# A nanobody against a DUF6396 domain-containing protein

A phenylalanine on one of the helices of a DUF6396 domain-containing protein marked the site studied here. Around it lay further helical surface and a loop bearing acidic and hydrophobic side chains. The binder was a 122-residue nanobody.

Target sequence: MATGYYLTAIYLERGVAGLQQDPELALRYYRKAADEGNPQAQAYVGGKLAPVDRAPDIARQMRRCAAEQGEGKAAVMLGVNLQGGGHYRRAIEAFQMGIAAGDESSASFLEHGFSGPEFTDELYYLAQQKDPERARRYEQIGDVLGRYSYASPTVLEINDIVPLPPAPLPEWDGKLKWLEEWEAQYPAASA

Starting nanobody: QVQLVESGGGLVQAGGSLRLSCAASGSISSFHALGWYRQAPGKQRELVAVILLGSLTLYADSVEGRSTISSDNAKNTVYLQLSSLKPEDTAVYYCNARDGPWRSGRPYDDYWGQGTQVTVSS

The two are predicted to dock like this:
Amino acid sequence: MATGYYLTAIYLERGVAGLQQDPELALRYYRKAADEGNPQAQAYVGGKLAPVDRAPDIARQMRRCAAEQGEGKAAVMLGVNLQGGGHYRRAIEAFQMGIAAGDESSASFLEHGFSGPEFTDELYYLAQQKDPERARRYEQIGDVLGRYSYASPTVLEINDIVPLPPAPLPEWDGKLKWLEEWEAQYPAASA
Amino acid sequence: QVQLVESGGGLVQAGGSLRLSCAASGSISSFHALGWYRQAPGKQRELVAVILLGSLTLYADSVEGRSTISSDNAKNTVYLQLSSLKPEDTAVYYCNARDGPWRSGRPYDDYWGQGTQVTVSS
Repeated sequence: MATGYYLTAIYLERGVAGLQQDPELALRYYRKAADEGNPQAQAYVGGKLAPVDRAPDIARQMRRCAAEQGEGKAAVMLGVNLQGGGHYRRAIEAFQMGIAAGDESSASFLEHGFSGPEFTDELYYLAQQKDPERARRYEQIGDVLGRYSYASPTVLEINDIVPLPPAPLPEWDGKLKWLEEWEAQYPAASA
Repeated sequence: QVQLVESGGGLVQAGGSLRLSCAASGSISSFHALGWYRQAPGKQRELVAVILLGSLTLYADSVEGRSTISSDNAKNTVYLQLSSLKPEDTAVYYCNARDGPWRSGRPYDDYWGQGTQVTVSS
């Protein structure tokens, strides 16, 4: 159901597979796929509805649903949208979901957001006090996500490693569960 | 010390297109971030598009699907292609290059161009 609507939407958007290009009908099919739970369609619909003169609340809801299904691009885009609107707590939560889904950009935003950027830093300001150990942990996580991006890494334990303020940082042994499993399966590749 | 010079702005009709260019006086291949920002009258400067870490592109929702950021490292130039322009795209557009390692919490060196005016008439 959702996959069929999603493919039909792509064909209508591009005008291929015997269909005339029809961007408005394509969006309707993307919406059907998104309502049926397709995370790529939810991310796409979120992007199309996000402008303030369209349906930004629905867009944020779509992106959250996609992010909860592991669509890291939807998570980082939700975070950037919330950051631009001054909703810094919600932006941080969105970036945290992006990290769990393996999104390297989300880790960069949280690393630098906890590094004490000035209010005028339009890229990284998140209204957080400087916290060098949080920033360092996000830097380490981001390095792994970038290095292993070809293998679709995840950090499902992110809230156990770097719980969001006001929770204090727990002790951490520096290990990531996905990376340990990866290295155990592919010792020659990791050497 | 990198100098950035924007060009390509001007007056265009709604629905039209522009290509903005940002020429750098030195190498841009290793910058942490290369981006375009804009400031409309009476508003805060906002991110339009950015290339992070040499490869990761992000776009503000207001320009989603209507813009493309790219760089030509051989020419030390960053581009912003804008299409389907709307009156709300009217702003001064600024190029930014962020250099230096962010590792260990050290501050970046931000370099800004002088800005180029884009005016979209209805």

Nothing was measured in a laboratory: every structure was computed, and every effect was judged from a model's assessment of the interface. Residues are numbered sequentially along each chain, rather than by an antibody convention.

At the outset, the nanobody's CDR2 covered that phenylalanine, F109, while CDR1 met target Y124 and CDR3 reached target H112 and D121. Each mutant was made from, and compared with, the current lead, the best design up to that point.

## L to Q at position 58, Y to F at position 108

The nanobody's L58, in CDR2, rested against target M77 and F109, and its Y108, in CDR3, lay against target H112 and hydrogen-bonded to it. Together, the changes greatly reduced predicted binding.

The mutant could not be placed reliably on the target. Glutamine would bring a polar amide to a hydrophobic patch, and phenylalanine lacks tyrosine's hydroxyl, so either change could have contributed.

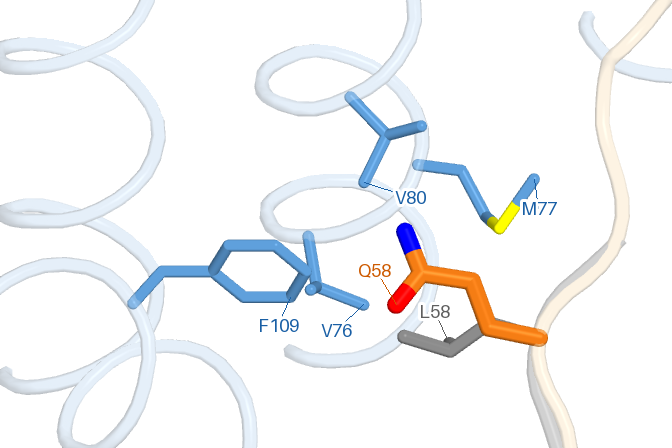
L to Q at position 58, overlaid on the earlier pose near target V76, M77, V80 and F109, with the old side chain gray, the new one orange and target residues blue. In every panel, a dashed line is a polar contact in that particular model; the text counts only contacts that most of the models share.

## L to F at position 56, Y to V at position 108

In CDR2, L56 only grazed target S105, while the nanobody's Y108 had its hydrogen bond and close contact with target H112. This pair was predicted to be harmful.

The new F56 settled against target S105, but V108 made no lasting contact. Valine may have been too short to replace the tyrosine, or the new ring may have fitted awkwardly.

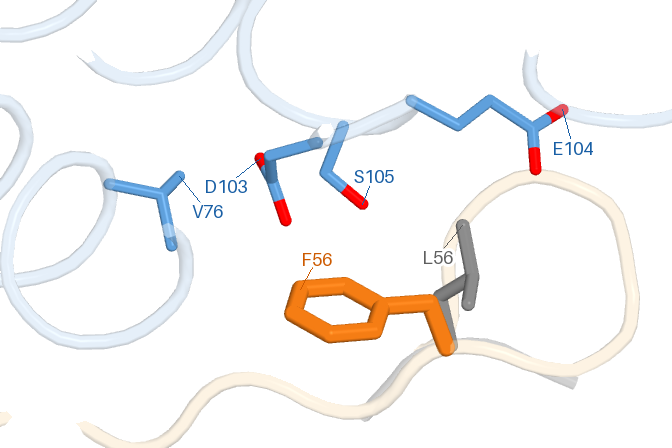
L to F at position 56, with target V76, D103, E104 and S105.

## L to A at position 52

The CDR2 residue L52 sat against target F109. Predicted binding fell sharply when it was shortened.

Alanine lost that contact and merely brushed target L123, which the nanobody's R98 no longer leaned on. Leucine's branched hydrocarbon suits an aromatic ring, and its removal probably left F109 poorly covered and let the interface shift.

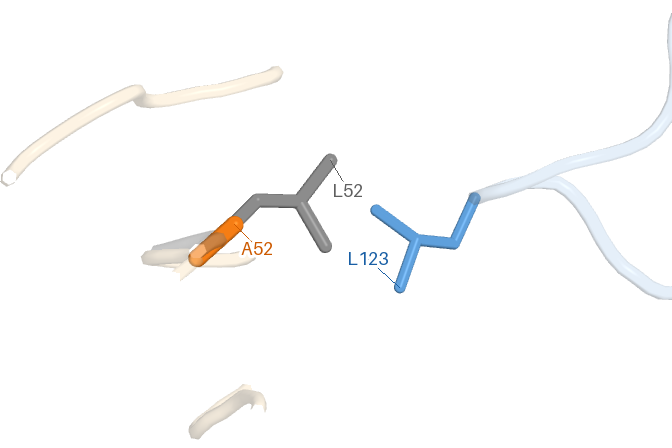
L to A at position 52 beside target L123, with the old binder overlaid on the new pose.

## D to A at position 109

The nanobody's D109, in CDR3, had no stable partner on the target. The change was predicted to be harmless but brought no clear gain, and it was not kept.

Alanine also stayed clear of the target, suggesting that the acidic group had contributed little to recognition.

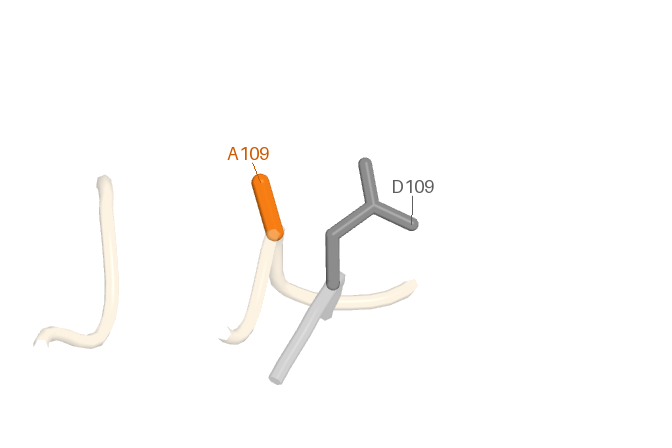
D to A at position 109, with no target residue near enough to be drawn.

## S to Y at position 104

S104 of CDR3 made only glancing contact with target E139. Predicted binding was essentially unchanged, so the starting design remained the current lead.

Tyrosine scarcely reached E139 either. The position apparently had room for a ring but little for it to grip.

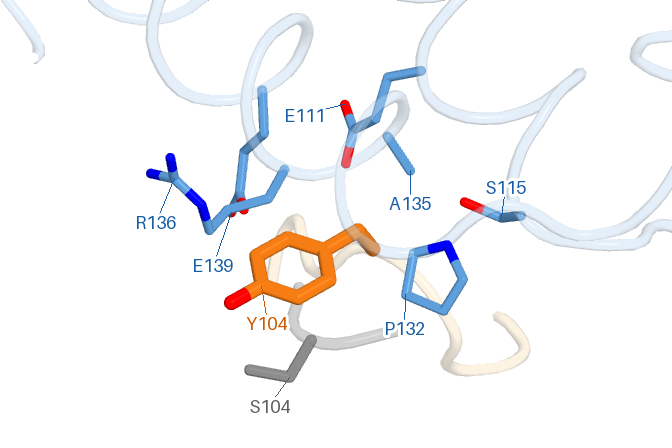
S to Y at position 104, with target E111, S115, P132, A135, R136 and E139.

## L to D at position 58, Y to L at position 108

These changes replaced the leucine lying on target M77 and F109 and the tyrosine bonded to target H112. The combination was predicted to be very harmful.

No dependable binding orientation emerged. Burying an aspartate against hydrophobic side chains is costly, which offers a likely explanation, although the change at position 108 may have shared the blame.

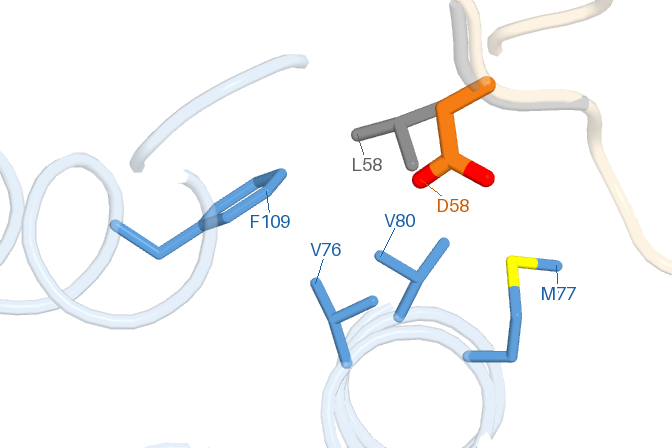
L to D at position 58, overlaid on the earlier pose near target V76, M77, V80 and F109.

## A to L at position 33

A33, in CDR1, lay just within reach of target L123. Enlarging it reduced predicted binding severely.

The new leucine did press against L123, but the nanobody's R98 lost its own contact with that residue. The added bulk probably crowded the target's loop, showing that a new hydrophobic contact can cost more than it earns.

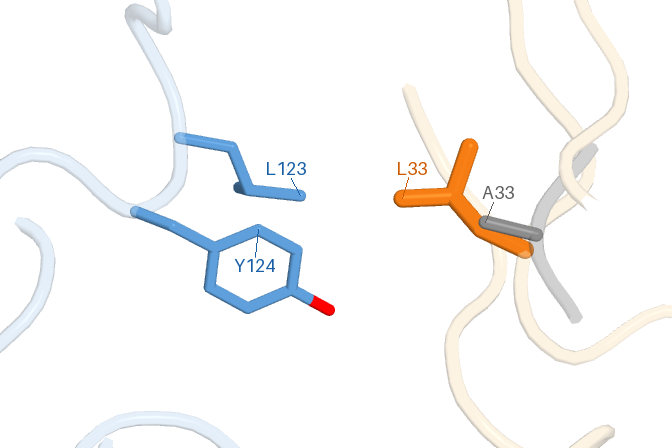
A to L at position 33, with target L123 and Y124.

## W to S at position 102

The large CDR3 side chain W102 lay across target E111 and H112. The change was predicted to be helpful, and this mutant became the current lead.

Serine had no persistent target contact, and the hydrogen bond from nanobody Y108 to target H112 disappeared too. These losses do not explain the gain; perhaps a smaller residue let CDR3 settle more comfortably.

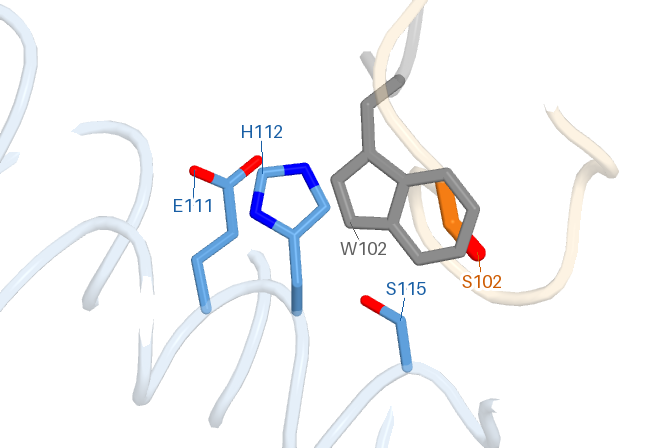
W to S at position 102, with target E111, H112 and S115.

## L to I at position 53, L to F at position 56, S to H at position 102

In the current lead's CDR2, L53 touched target E104, and L56 now touched both E104 and S105. S102, in CDR3, stood free of the target. Predicted binding was reduced in this mutant.

Neither I53 nor H102 held a contact, and F56 retained only target S105. Losing the contacts with target E104 may have mattered, though the changes could not be weighed separately.

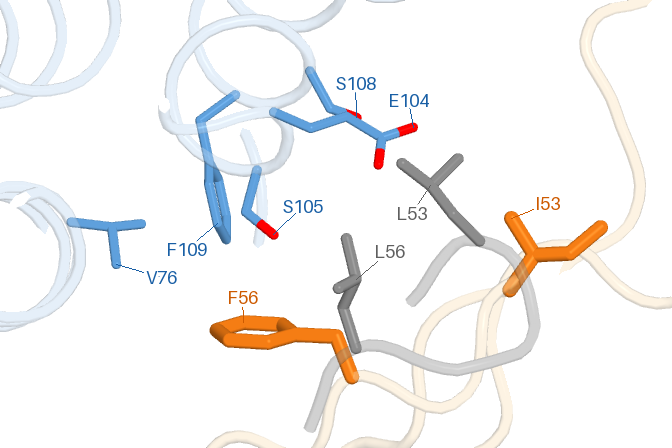
L to F at position 56 and L to I at position 53, with target V76, E104, S105, S108 and F109.

## L to P at position 52, L to A at position 56, P to L at position 101

The nanobody's L52 covered target F109, its L56 met target E104 and S105, and its CDR3 residue P101 rested on target H112. The set was predicted to be harmful.

P52 and L101 had no sustained contacts, A56 hardly reached target S105, and nanobody L53 slipped off target E104. Much of CDR2's grip was gone, a plausible cause, although removing the CDR3 proline may also have counted.

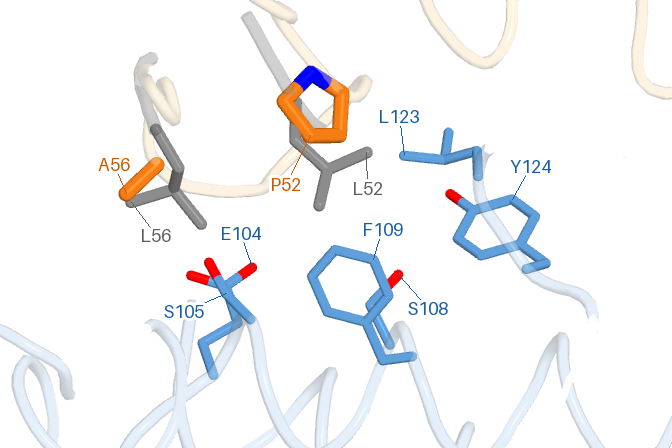
L to P at position 52 and L to A at position 56, with target E104, S105, S108, F109, L123 and Y124.

## L to I at position 56, G to P at position 100, R to A at position 103

The nanobody's L56 lay against target E104 and S105, whereas G100 and R103, both in CDR3, had no regular contacts in the current lead. Predicted binding improved, and all three changes were carried forward.

Isoleucine kept the leucine's partners, and nanobody T57 gained a backbone hydrogen bond to target K73. P100 and A103 made no consistent contact at this stage. Proline may have stiffened CDR3, and removing arginine may have eased repulsion near target R136, but no single change could be credited.

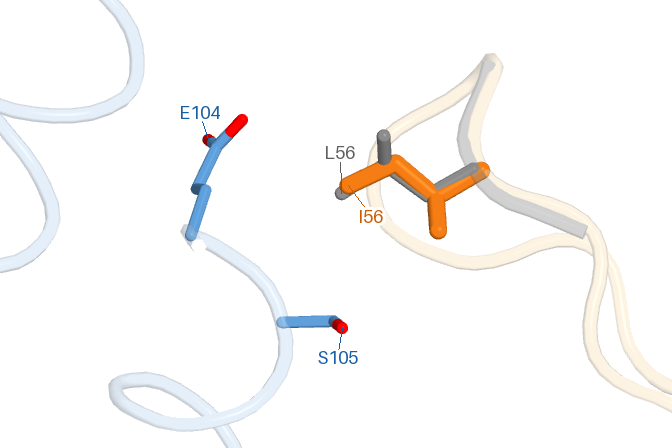
L to I at position 56, with target E104 and S105.

## Y to V at position 59, R to K at position 98

Y59, in CDR2, skimmed target M77. R98, in CDR3, formed a salt bridge with target D121 and leaned on L123. The pair was predicted to be helpful, making this mutant the current lead.

V59 remained marginal, while K98 preserved the salt bridge and lay against target Y124 instead. The nanobody's L47 and V50 now met target L123, and its H32 gained a hydrogen bond to target S108, although the bond to target K73 was lost. Lysine's smaller head may have let the target's loop seat more closely, but the valine's share was unknown.

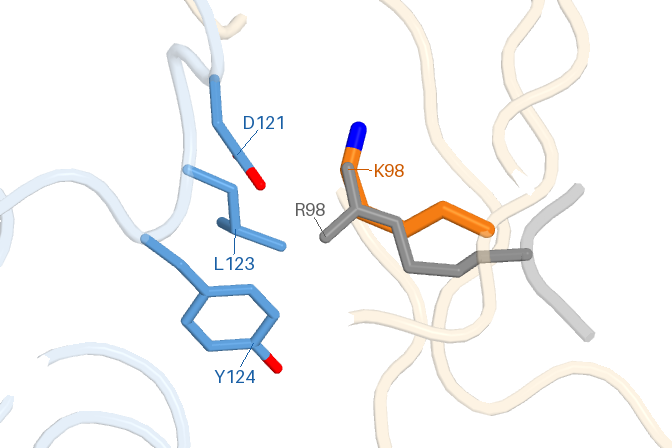
R to K at position 98, with target D121, L123 and Y124.

## A to W at position 33, A to M at position 103

The nanobody's A33 was still at the fringe of target L123, and its A103 now nestled against target A135 and R136. A large reduction in predicted binding followed.

The model found no convincing arrangement for the complex. Crowding by tryptophan would agree with the earlier result for leucine at position 33, though methionine may also have been too long for its place.

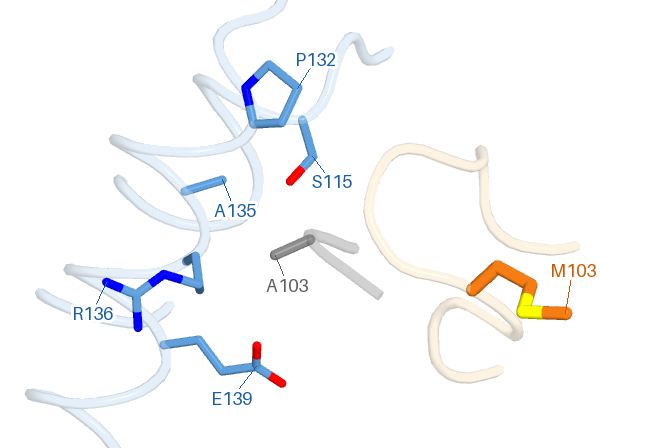
A to M at position 103, overlaid on the earlier pose near target S115, P132, A135, R136 and E139.

## V to W at position 50, K to L at position 98

V50, in CDR2, touched target L123, while the nanobody's K98 paired with target D121 and lay along Y124. These changes were predicted to be strongly harmful.

The mutant's position on the target was uncertain. Leucine cannot form a salt bridge, and tryptophan could have obstructed the space occupied by target L123; either might have sufficed.

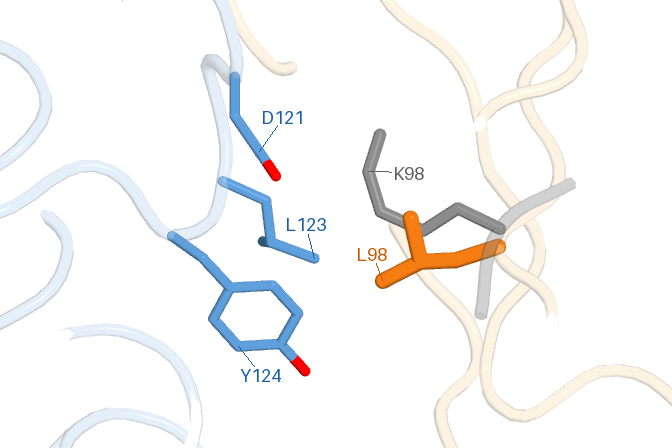
K to L at position 98, overlaid on the earlier pose near target D121, L123 and Y124.

## L to N at position 58, K to R at position 98

The nanobody's L58 now rested on target V76 and F109, and its K98 engaged target D121 and Y124. Predicted binding was greatly reduced, and the current lead stood.

Again, no trustworthy complex was obtained. Arginine had been accommodated at position 98 in earlier leads, so suspicion fell mainly on the polar asparagine, although neither change was tested alone here.

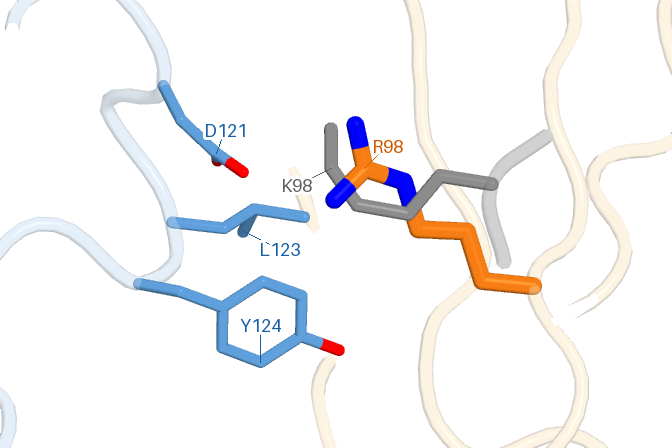
K to R at position 98, with target D121, L123 and Y124.

## The resulting design

The best design overall carried L to I at position 56, Y to V at position 59, R to K at position 98, G to P at position 100, W to S at position 102 and R to A at position 103. Its predicted binding was greatly improved over the start, and its interface was modelled with confidence.

Final nanobody: QVQLVESGGGLVQAGGSLRLSCAASGSISSFHALGWYRQAPGKQRELVAVILLGSITLVADSVEGRSTISSDNAKNTVYLQLSSLKPEDTAVYYCNAKDPPSASGRPYDDYWGQGTQVTVSS

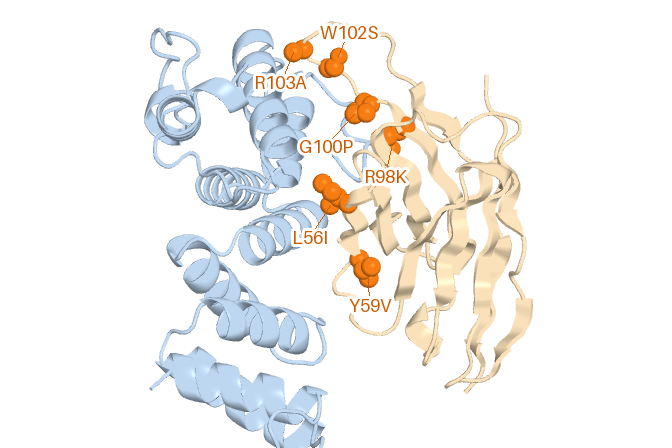
The whole final complex, with the target pale blue, the nanobody pale orange and side chains that differ from the start as orange spheres.

## What this target wants from a binder

The predictions favored hydrophobic cover for target F109, supplied by leucines at nanobody positions 52 and 58, with L53 and I56 alongside on target E104 and S105. At the target's loop, they favored a positive side chain at nanobody position 98, lysine in the best design, to pair with D121. Nanobody L47 and V50 flanked target L123, and nanobody H32 hydrogen-bonded to target S108 and Y124.

The best design's CDR3 presented compact residues: P100 and P101 against target H112, a serine at position 102, and A103 against target A135 and R136. Its framework also took part, with Y37, R45 and W112 around target E122, and D61 bonded to target R63 and N81, though these positions were never varied.

The clearest things for a binder to avoid, according to the predictions, were shortening L52, enlarging A33 and restoring tryptophan at position 102. Polar residues at position 58, bulk at position 50 and loss of charge at position 98 also looked unfavorable, although each was seen only alongside another change.